# Antibody contacts on a SarA/Rot-family regulator

One glutamate gives this site its character: in the starting antibody, two heavy-chain arginines both formed salt bridges with it. Around it lay a mostly greasy surface of leucine and phenylalanine, with more acidic residues further along. The target is a transcriptional regulator of the SarA/Rot family from *Staphylococcus pseudintermedius*, and the sequence used may be only one domain of it. Both the structures and the verdicts below are computed, taken from a model's scoring of each interface; no binding was measured.

Target sequence: MYTEIKKKYSLTYEELFILTFILEHQQETYNVKDIIRSSKFKPYYITKAMQKLKDFGFLTKKRNEQDERTVIIEVSKEQYEKIASLFNEIETLL

Starting antibody, heavy and light variable domains: VH: EVQLVESGGGLVQPGGSLRLSCAASGFIFAYFSMSWVRQAPGKGPEWVANIHQGSSKTHYVDSVKGRFTISRDNAKNSLYLQMNSLRAEDTAVYYCARGFLFFALFRYWGQGTLVTVSS VL: DIQMTQSPSSLSASVGDRVTVTCRASEFIGNFSNWYQQKPGKAPKVLIYATSFLLSGVPSRFSGSGSGTDFTLTISSLQPEDFATYYCQQTYKRPLTFGQGTKLEIK

The predicted pose of the binder on its target:
């Protein structure tokens, strides 16, 4: 099951976790520190996964005007629809 | 604040029918698969049925196949369970739960509605 | 179907104790295991998903571990509000199945 998802969609366990977190919380913006803290993933794996998700078009990075070391991500309405559609397709493999 | 409110439970004789409803609010209902999970007195939870976001696929535990039908109305933010040919072993509290098939995380549950199947 | 077998069935402990509950899957489920807490008259509440990830708002005294077929829920320092029944759940394949529960009682 997970192996087929990885093969077909090129998404890792960490990336799927992040997308699930986003779809679950339904916010327009997220502080990556909060995702790292909630997930117990090592920061490196979350940062790597976030970059890949950005490159796939599921989210957008945004500069934090108050602290440049803090990464903020945005998820638009259109991006939420893309994430939801992906997970609807994944459910066909279960 | 996510809310799920079940209704339609009650006392019914074996062989009877009931239709359960779940009103959802506080989230975009159409983005999530939905499940019914039941819990018989003194027992652990049992997943009963799941329906995909667009109603394209449904899944049932074997013990209810052919008797129960899960459905949803995304325009009304509502989930339903039609229960036919009820048996004593179907007696349980029935919960509406927001399922997300990857990880199948039932983070949000309603208060439950009691179904009692008894002569 | 994948059976989830919890042990112990019940457990008595004191506030401040470290408590461990185990769950065994009848076949390999990878890390697709969740943990729920249920208090009398309430719906189950998710504590942990994907073996070890705490849901937001769950106290850090809760932790999960394991892989494959053997999974553990640990409470590092038991609090009065933790007396409840705990369930594991596998999400590896349908039908999704829960353990029979572990009732945690105050000593």
């Amino acid at each position: 099951m997970y192996t087929e998802i990885k093969k077909k969609y090129s998404l890792t366990y960490e990336e799927l976790f992040i997308l699930t977190f986003i779809l679950e919380h339904q916010q327009e913006t997220y502080n990556v520190k909060d995702i790292i803290r909630s997930s117990k993933f090592k920061p490196y794996y979350i940062t790597k996964a976030m970059q890949k998700l950005k490159d796939f078009g599921f989210l957008t990075k945004k500069r934090n005007e108050q602290d440049e070391r803090t990464v903020i991500i945005e998820v638009s309405k259109e991006q939420y629809e893309k994430i939801a559609s992906l997970f609807n397709e994944i459910e066909t493999l279960l | 604040e996510v809310q799920l409110v079940e209704s339609g439970g009650g006392l019914v004789q074996p062989g009877g029918s009931l239709r359960l409803s779940c009103a959802a609010s506080g989230f975009i209902f159409a983005y999530f698969s939905m499940s019914w999970v039941r819990q018989a007195p003194g027992k652990g939870p049992e997943w009963v049925a799941n329906i995909h976001q667009g109603s394209s696929k449904t899944h049932y535990v074997d013990s209810v196949k052919g008797r129960f039908t899960i459905s949803r109305d995304n325009a009304k933010n509502s989930l339903y369970l039609q229960m036919n040919s009820l048996r004593a072993e179907d007696t349980a509290v029935y919960y509406c739960a927001r399922g997300f098939l990857f990880f199948a995380l039932f983070r949000y549950w309603g208060q439950g509605t009691l179904v009692t199947v008894s002569s | 179907d994948i059976q989830m077998t919890q042990s112990p069935s019940s457990l008595s402990a004191s506030v401040g104790d470290r408590v461990t509950v185990t769950c065994r899957a009848s076949e390999f489920i990878g890390n697709f295991s969740n943990w729920y807490q249920q208090k009398p008259g309430k719906a189950p509440k998710v504590l942990i998903y994907a073996t070890s990830f705490l849901l937001s708002g769950v106290p850090s005294r809760f932790s999960g571990s394991g892989s494959g077929t053997d999974f553990t829920l640990t409470i590092s320092s038991l609090q009065p509000e933790d007396f409840a029944t705990y369930y594991c759940q596998q999400t590896y394949k349908r039908p999704l199945t829960f353990g029979q529960g572990t009732k945690l009682e105050i000593k």

Residues are numbered sequentially along each chain as shown. The glutamate is target E24, and its two partners were heavy-chain R98 and R107.

## E24 and the loops around it

The first mutant carried heavy-chain R98M, in CDR-H3. R98 had formed one of the two salt bridges with target E24. The replacement underperformed in silico, and the starting antibody remained the working design. The model gave no pose firm enough to show what M98 touched. The likely reason is charge: methionine is of useful length but cannot pair with a glutamate.

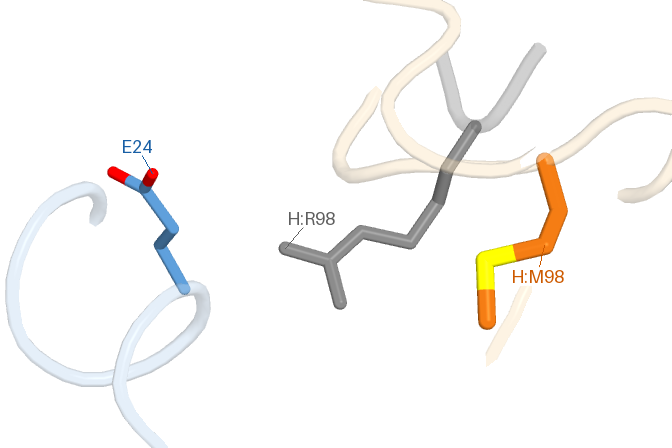
Heavy-chain R98M near target E24, with the old side chain in gray, the new one in orange and the target residue in blue. In every panel, a dashed line is a polar contact in that particular model; only those that persist from model to model count as bonds in the text.

Next came heavy-chain Y31F, in CDR-H1. Y31 had rested against target Y80, E81 and A84, all on a helical stretch. Predicted binding was weaker, so the working design did not change. Again the pose was too uncertain for contacts to be read. Phenylalanine keeps the ring and loses only the hydroxyl, so the missing polarity, close to the charged E81, may have been the cost.

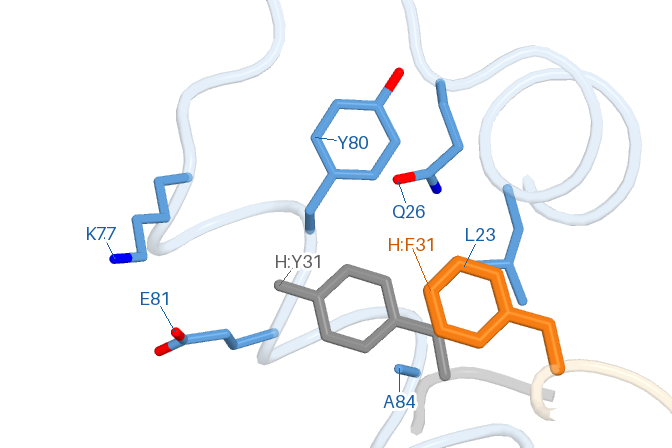
Heavy-chain Y31F beside target L23, Q26, K77, Y80, E81 and A84.

In CDR-H2, heavy-chain H52Y replaced a histidine that had sat against target E91. This mutant was inferior by the score, and H52 was retained. No reliable placement of Y52 emerged. Tyrosine is larger than histidine, and crowding is a possible explanation, though one the model leaves open.

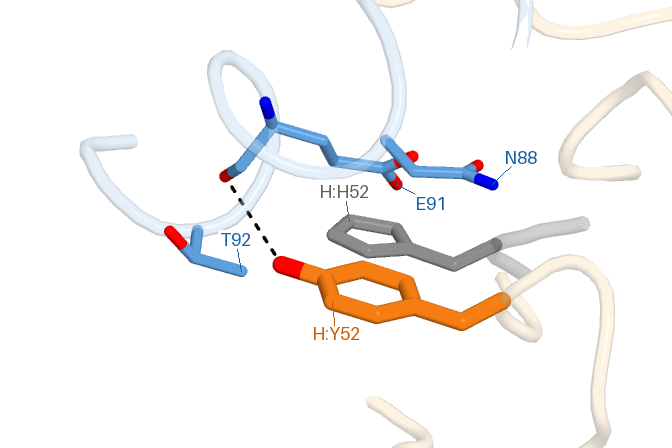
Heavy-chain H52Y beside target N88, E91 and T92.

Light-chain Y49R changed a framework residue whose ring had packed against target F17. The modelled interface deteriorated, and the working design was still the starting antibody. Where R49 would settle could not be said with confidence. The plausible loss is aromatic: a charged arginine is a poorer match than tyrosine for a phenylalanine.

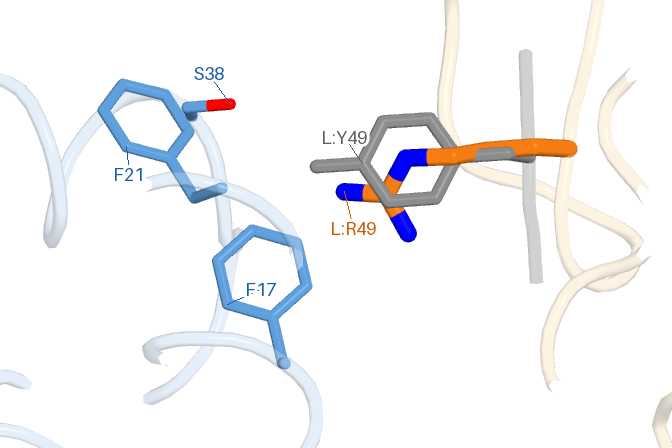
Light-chain Y49R beside target F17, F21 and S38.

## The tip of CDR-H3 and CDR-L2

Two replacements were then made together, heavy-chain L101P + light-chain S52D. L101, in CDR-H3, had packed against target E91. S52, in CDR-L2, had made only marginal contact with target K40. The double mutant outperformed its parent in silico and became the working design.

P101 now lay against target L23 and F87, a greasier setting than E91, while D52 still only grazed K40. Elsewhere, heavy-chain H52 gained a hydrogen bond to target N88, and light-chain F32 lost its contact with target Y2. The move of residue 101 onto nonpolar neighbours may have helped, but the two replacements were not separated here, so neither can be credited alone.

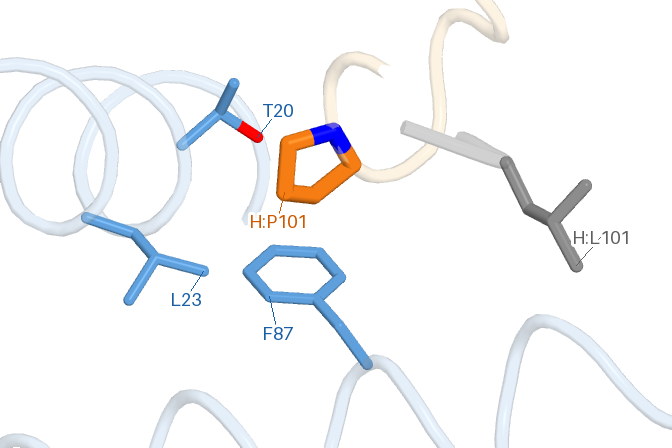
Heavy-chain L101P beside target T20, L23 and F87, with the old binder laid onto the new pose.

## CDR-H1 and CDR-H2 along the helix

Heavy-chain F32W enlarged an aromatic residue in CDR-H1 that had packed on target L23. The mutant was expected to reduce affinity, and F32 stayed. W32 still covered L23, and light-chain F32 regained target Y2, but heavy-chain Y31 lost its contact with Y80 and heavy-chain K57 lost T92. The bulkier tryptophan may have disturbed its neighbours, since its own contact survived.

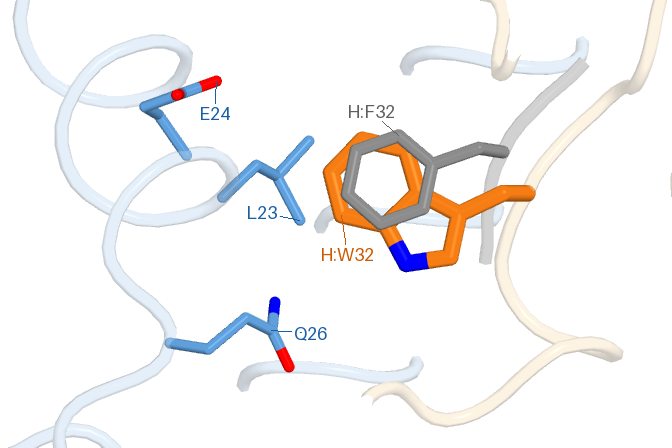
Heavy-chain F32W beside target L23, E24 and Q26.

Heavy-chain Y31F + light-chain D52N was the next pair. In the working design, Y31 touched target L23, Q26, Y80, E81 and A84, while D52 made slight contact with K40. The modelled interface was worse than that of the working design, which stood.

F31 held on to Y80, E81 and A84 but lost L23 and Q26. N52 packed more closely on K40, though without the negative charge that suits a lysine. Losing the tyrosine's polar group is again a reasonable suspect, because Y31F alone had also scored worse in the starting antibody. The share owed to D52N is unknown.

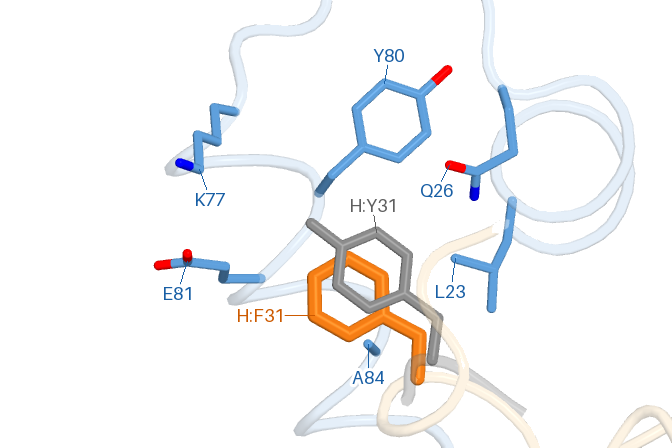
Heavy-chain Y31F, from the paired mutant, beside target L23, Q26, K77, Y80, E81 and A84.

The same position was tested with heavy-chain Y31W, again replacing a tyrosine that spanned L23, Q26, Y80, E81 and A84. Predicted binding was essentially level with the working design, which was left as it was. W31 kept L23, Y80 and A84 and gave up Q26 and E81.

Around it, the side chain of heavy-chain K57 formed a hydrogen bond to the backbone of target T92 and heavy-chain F103 packed on F17, while H52 lost its hydrogen bond to N88. Tryptophan is both broad and slightly polar, which may be why it could stand in for tyrosine.

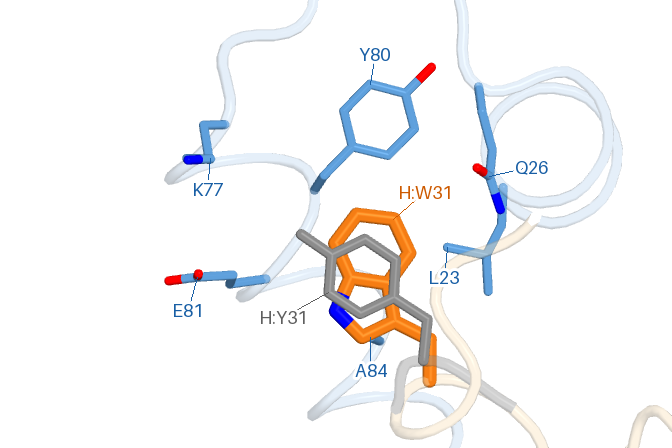
Heavy-chain Y31W beside target L23, Q26, K77, Y80, E81 and A84.

Heavy-chain I28V trimmed a CDR-H1 side chain that had packed on target Q26. The score hardly separated mutant from parent, and I28 was kept. V28 only skimmed Q26, and heavy-chain K57 lost its packing on T92. Valine is slightly smaller than isoleucine, which fits the thinner contact; that contact seems to have counted for little.

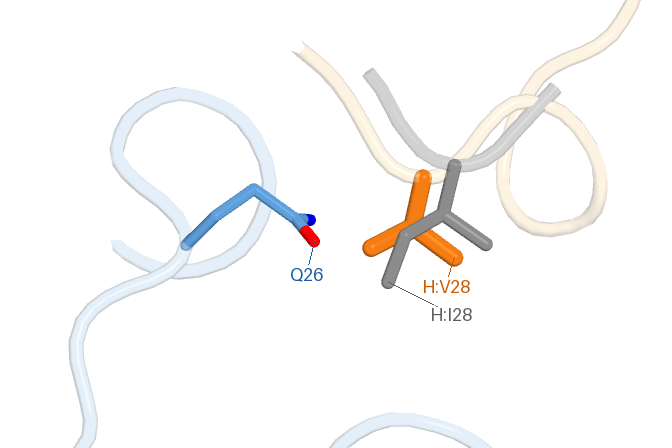
Heavy-chain I28V beside target Q26.

Heavy-chain S56N altered a CDR-H2 residue that had only brushed target N88. This mutant, too, was predicted to bind about as well as the working design, and it was not carried forward. N56 found no lasting contact with the target. With so little touching before or after, a neutral result is unsurprising.

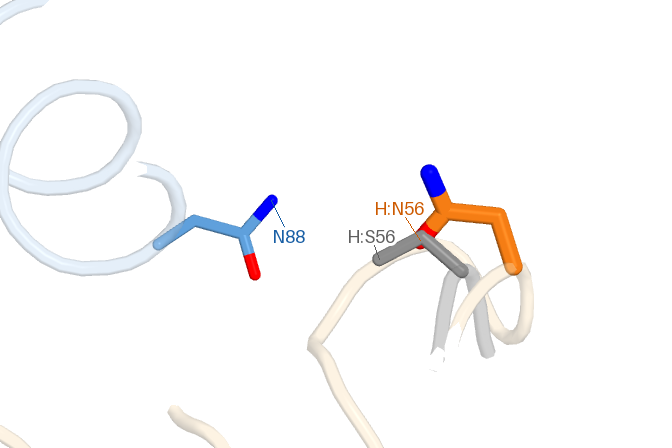
Heavy-chain S56N beside target N88.

Also in CDR-H2, heavy-chain Q53R replaced a glutamine that had packed on target N88. The mutant was superior by the score and became the new working design, joining P101 and light-chain D52. R53 formed a salt bridge with target E81, packed on A84 and N88, and made a hydrogen bond to S85. Light-chain F32 also touched Y2 again. The simplest inference is charge: arginine can pair with E81, whereas neutral glutamine cannot.

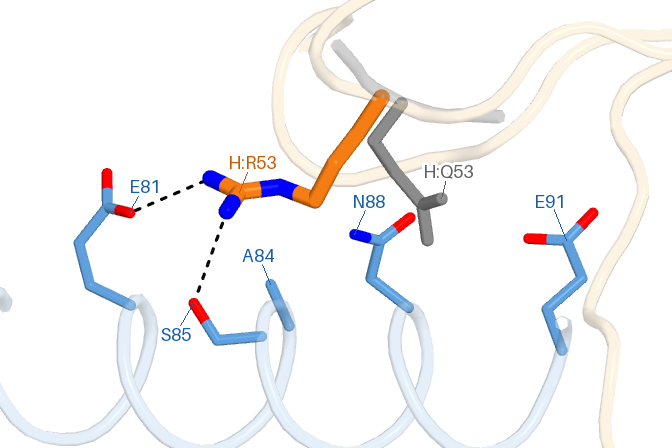
Heavy-chain Q53R beside target E81, A84, S85, N88 and E91.

Heavy-chain S33P came next. S33, in CDR-H1, had held a hydrogen bond to target E91. Predicted binding weakened, and the serine was kept. P33 still packed on E91 but no longer had that hydrogen bond. Nearby, the backbone of heavy-chain R53 formed a hydrogen bond to N88, while H52 lost its contact with T92. Proline has no hydroxyl to offer a charged glutamate, and that is the likely drawback.

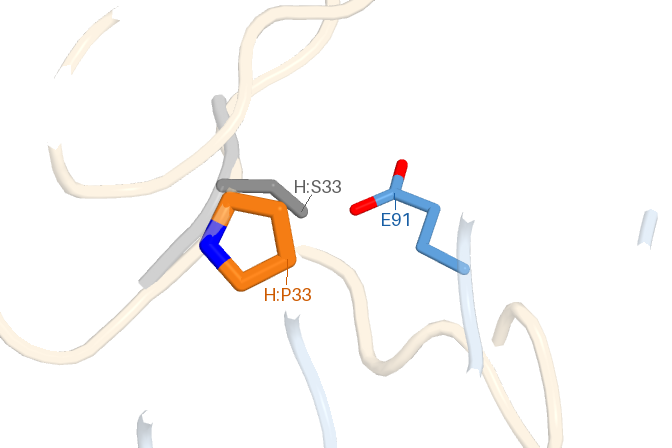
Heavy-chain S33P beside target E91.

Heavy-chain Y31T returned to the tyrosine that lay across target L23, Q26, Y80, E81 and A84. The replacement underperformed in silico, leaving the working design in place. T31 made only a faint contact with A84. Threonine has a hydroxyl but no ring, so the loss of aromatic surface probably outweighed the polarity it kept.

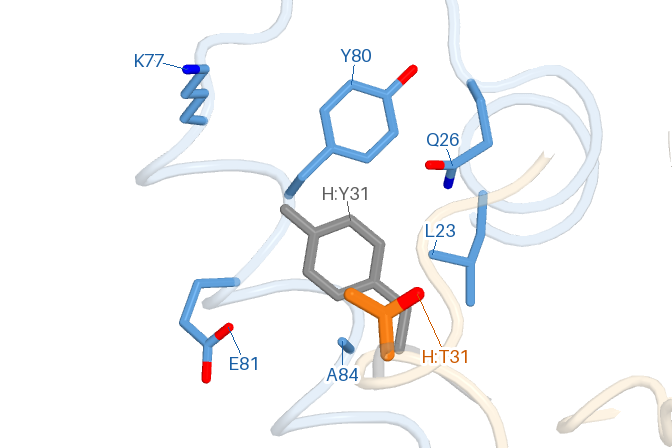
Heavy-chain Y31T beside target L23, Q26, K77, Y80, E81 and A84.

## CDR-H3, CDR-H2 and CDR-L1

Heavy-chain F102S changed a CDR-H3 phenylalanine that had packed on target I5, Y13, L16 and F87. The modelled interface deteriorated, and F102 remained. S102 kept only F87. A small polar serine offers little to such a greasy group of residues, which probably explains the result.

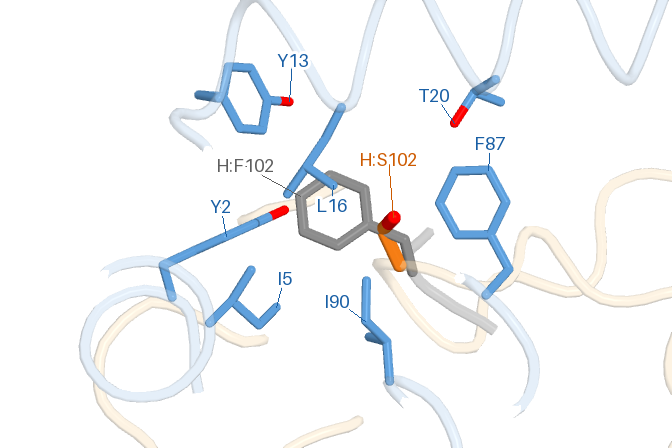
Heavy-chain F102S beside target Y2, I5, Y13, L16, T20, F87 and I90.

Heavy-chain R53L put a nonpolar side chain at the CDR-H2 position occupied by arginine, which paired with target E81, packed on A84 and N88, and hydrogen-bonded to S85. The mutant was expected to reduce affinity, and R53 was retained. L53 still packed on A84 and N88 but lost both polar interactions, and light-chain F32 lost Y2. Since the packing at residue 53 survived, the missing charge is the likelier cause.

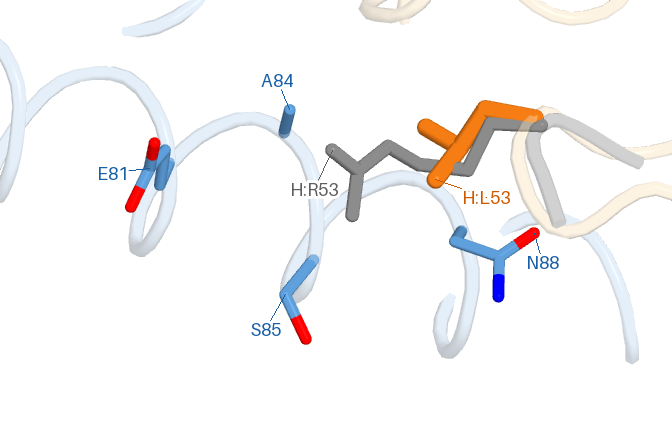
Heavy-chain R53L beside target E81, A84, S85 and N88.

In CDR-L1, light-chain F32Y added a hydroxyl to a ring that had packed on target M1 and Y2. Predicted binding was stronger, and the mutant became the working design. Y32 kept Y2 but not M1, and no hydrogen bond from it appeared.

The heavy chain shifted as well: F100 gained I90 and E91 but lost T20, F103 gained L16, and F102 lost I5 and F87. The contacts do not clearly explain the gain. A more polar ring may simply suit this spot, but that is a guess.

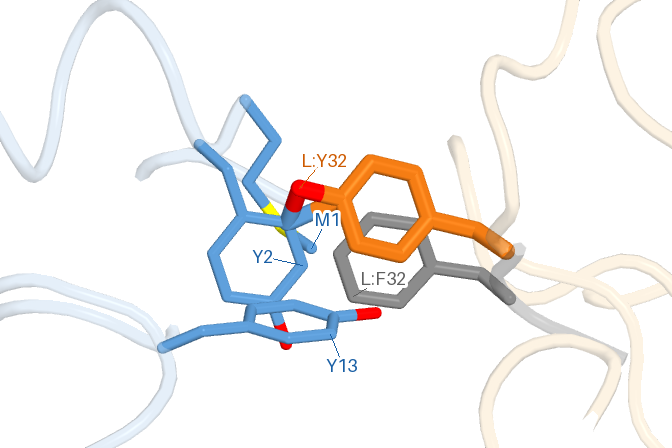
Light-chain F32Y beside target M1, Y2 and Y13.

Heavy-chain Y108Q altered a residue at the end of CDR-H3 that had made only slight contact with target E24. The mutant was far inferior by the score, and the working design kept its tyrosine. Q108 touched E24 just as lightly.

The larger changes were elsewhere: R98 lost its salt bridge with E24, and F100 lost F87 and I90 while gaining T20 and E24. P101 also picked up E91. Tyrosine's bulky ring may help support the loop that presents R98, a role glutamine would fill poorly.

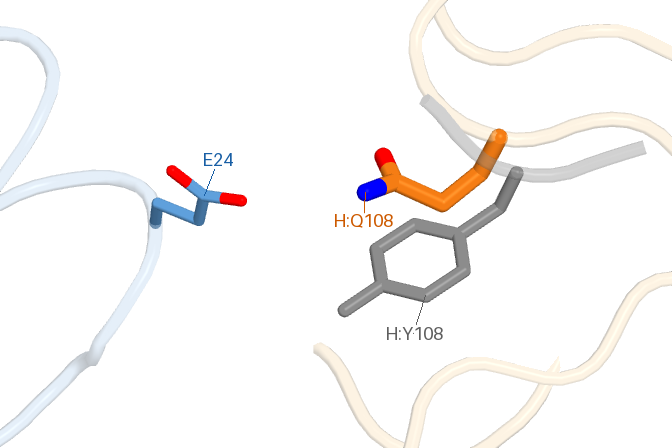
Heavy-chain Y108Q beside target E24.

## The assembled interface

The best design overall was therefore the one that carried heavy-chain Q53R + L101P and light-chain F32Y + S52D. It was predicted to be far better than the starting antibody, with a confident modelled interface. In this final model, light-chain D52 formed a salt bridge with target K40, a contact that had been only marginal when the aspartate first appeared.

Final antibody, heavy and light variable domains: VH: EVQLVESGGGLVQPGGSLRLSCAASGFIFAYFSMSWVRQAPGKGPEWVANIHRGSSKTHYVDSVKGRFTISRDNAKNSLYLQMNSLRAEDTAVYYCARGFPFFALFRYWGQGTLVTVSS VL: DIQMTQSPSSLSASVGDRVTVTCRASEFIGNYSNWYQQKPGKAPKVLIYATDFLLSGVPSRFSGSGSGTDFTLTISSLQPEDFATYYCQQTYKRPLTFGQGTKLEIK

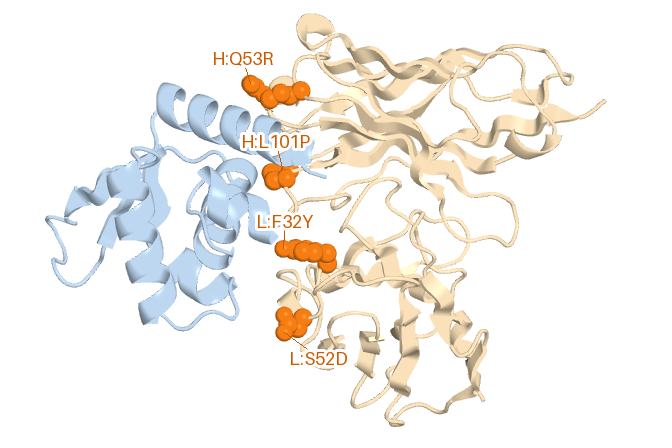
The whole final complex, with the target in pale blue, the binder in pale orange and the side chains that differ from the start as orange spheres.

## What this target wants from a binder

The predictions favor positive charge opposite the target's acidic residues. Arginine at heavy-chain 98 faced E24 and scored better than methionine; R107 paired with the same glutamate but was never varied. At heavy-chain 53, arginine facing E81 scored better than either glutamine or leucine, so packing alone appears insufficient there. Near E91, serine at heavy-chain 33 was preferred to proline, and histidine at 52 to tyrosine.

Heavy-chain 31 calls for a large aromatic with some polarity: tyrosine and tryptophan scored alike, while phenylalanine and threonine fell behind. Next to it, phenylalanine at 32 was favored over the bulkier tryptophan.

The greasy surface around L16, L23 and F87 favors nonpolar side chains from CDR-H3. Serine at 102 was unfavorable, although F102's own contacts thinned out in the final model, so its role may be partly indirect. Proline at 101 fits this pattern, but it arrived together with light-chain D52, and their contributions remain unseparated. Tyrosine at 108 is best left alone despite its slight contact with the target.

On the light chain, the predictions favor tyrosine at 49 over arginine near F17, and tyrosine at 32 over phenylalanine near Y2. Aspartate at 52 is a sensible partner for K40, though untested by itself. Heavy-chain 28 and 56 tolerated the small changes tried, so they look like less rewarding places to seek gains.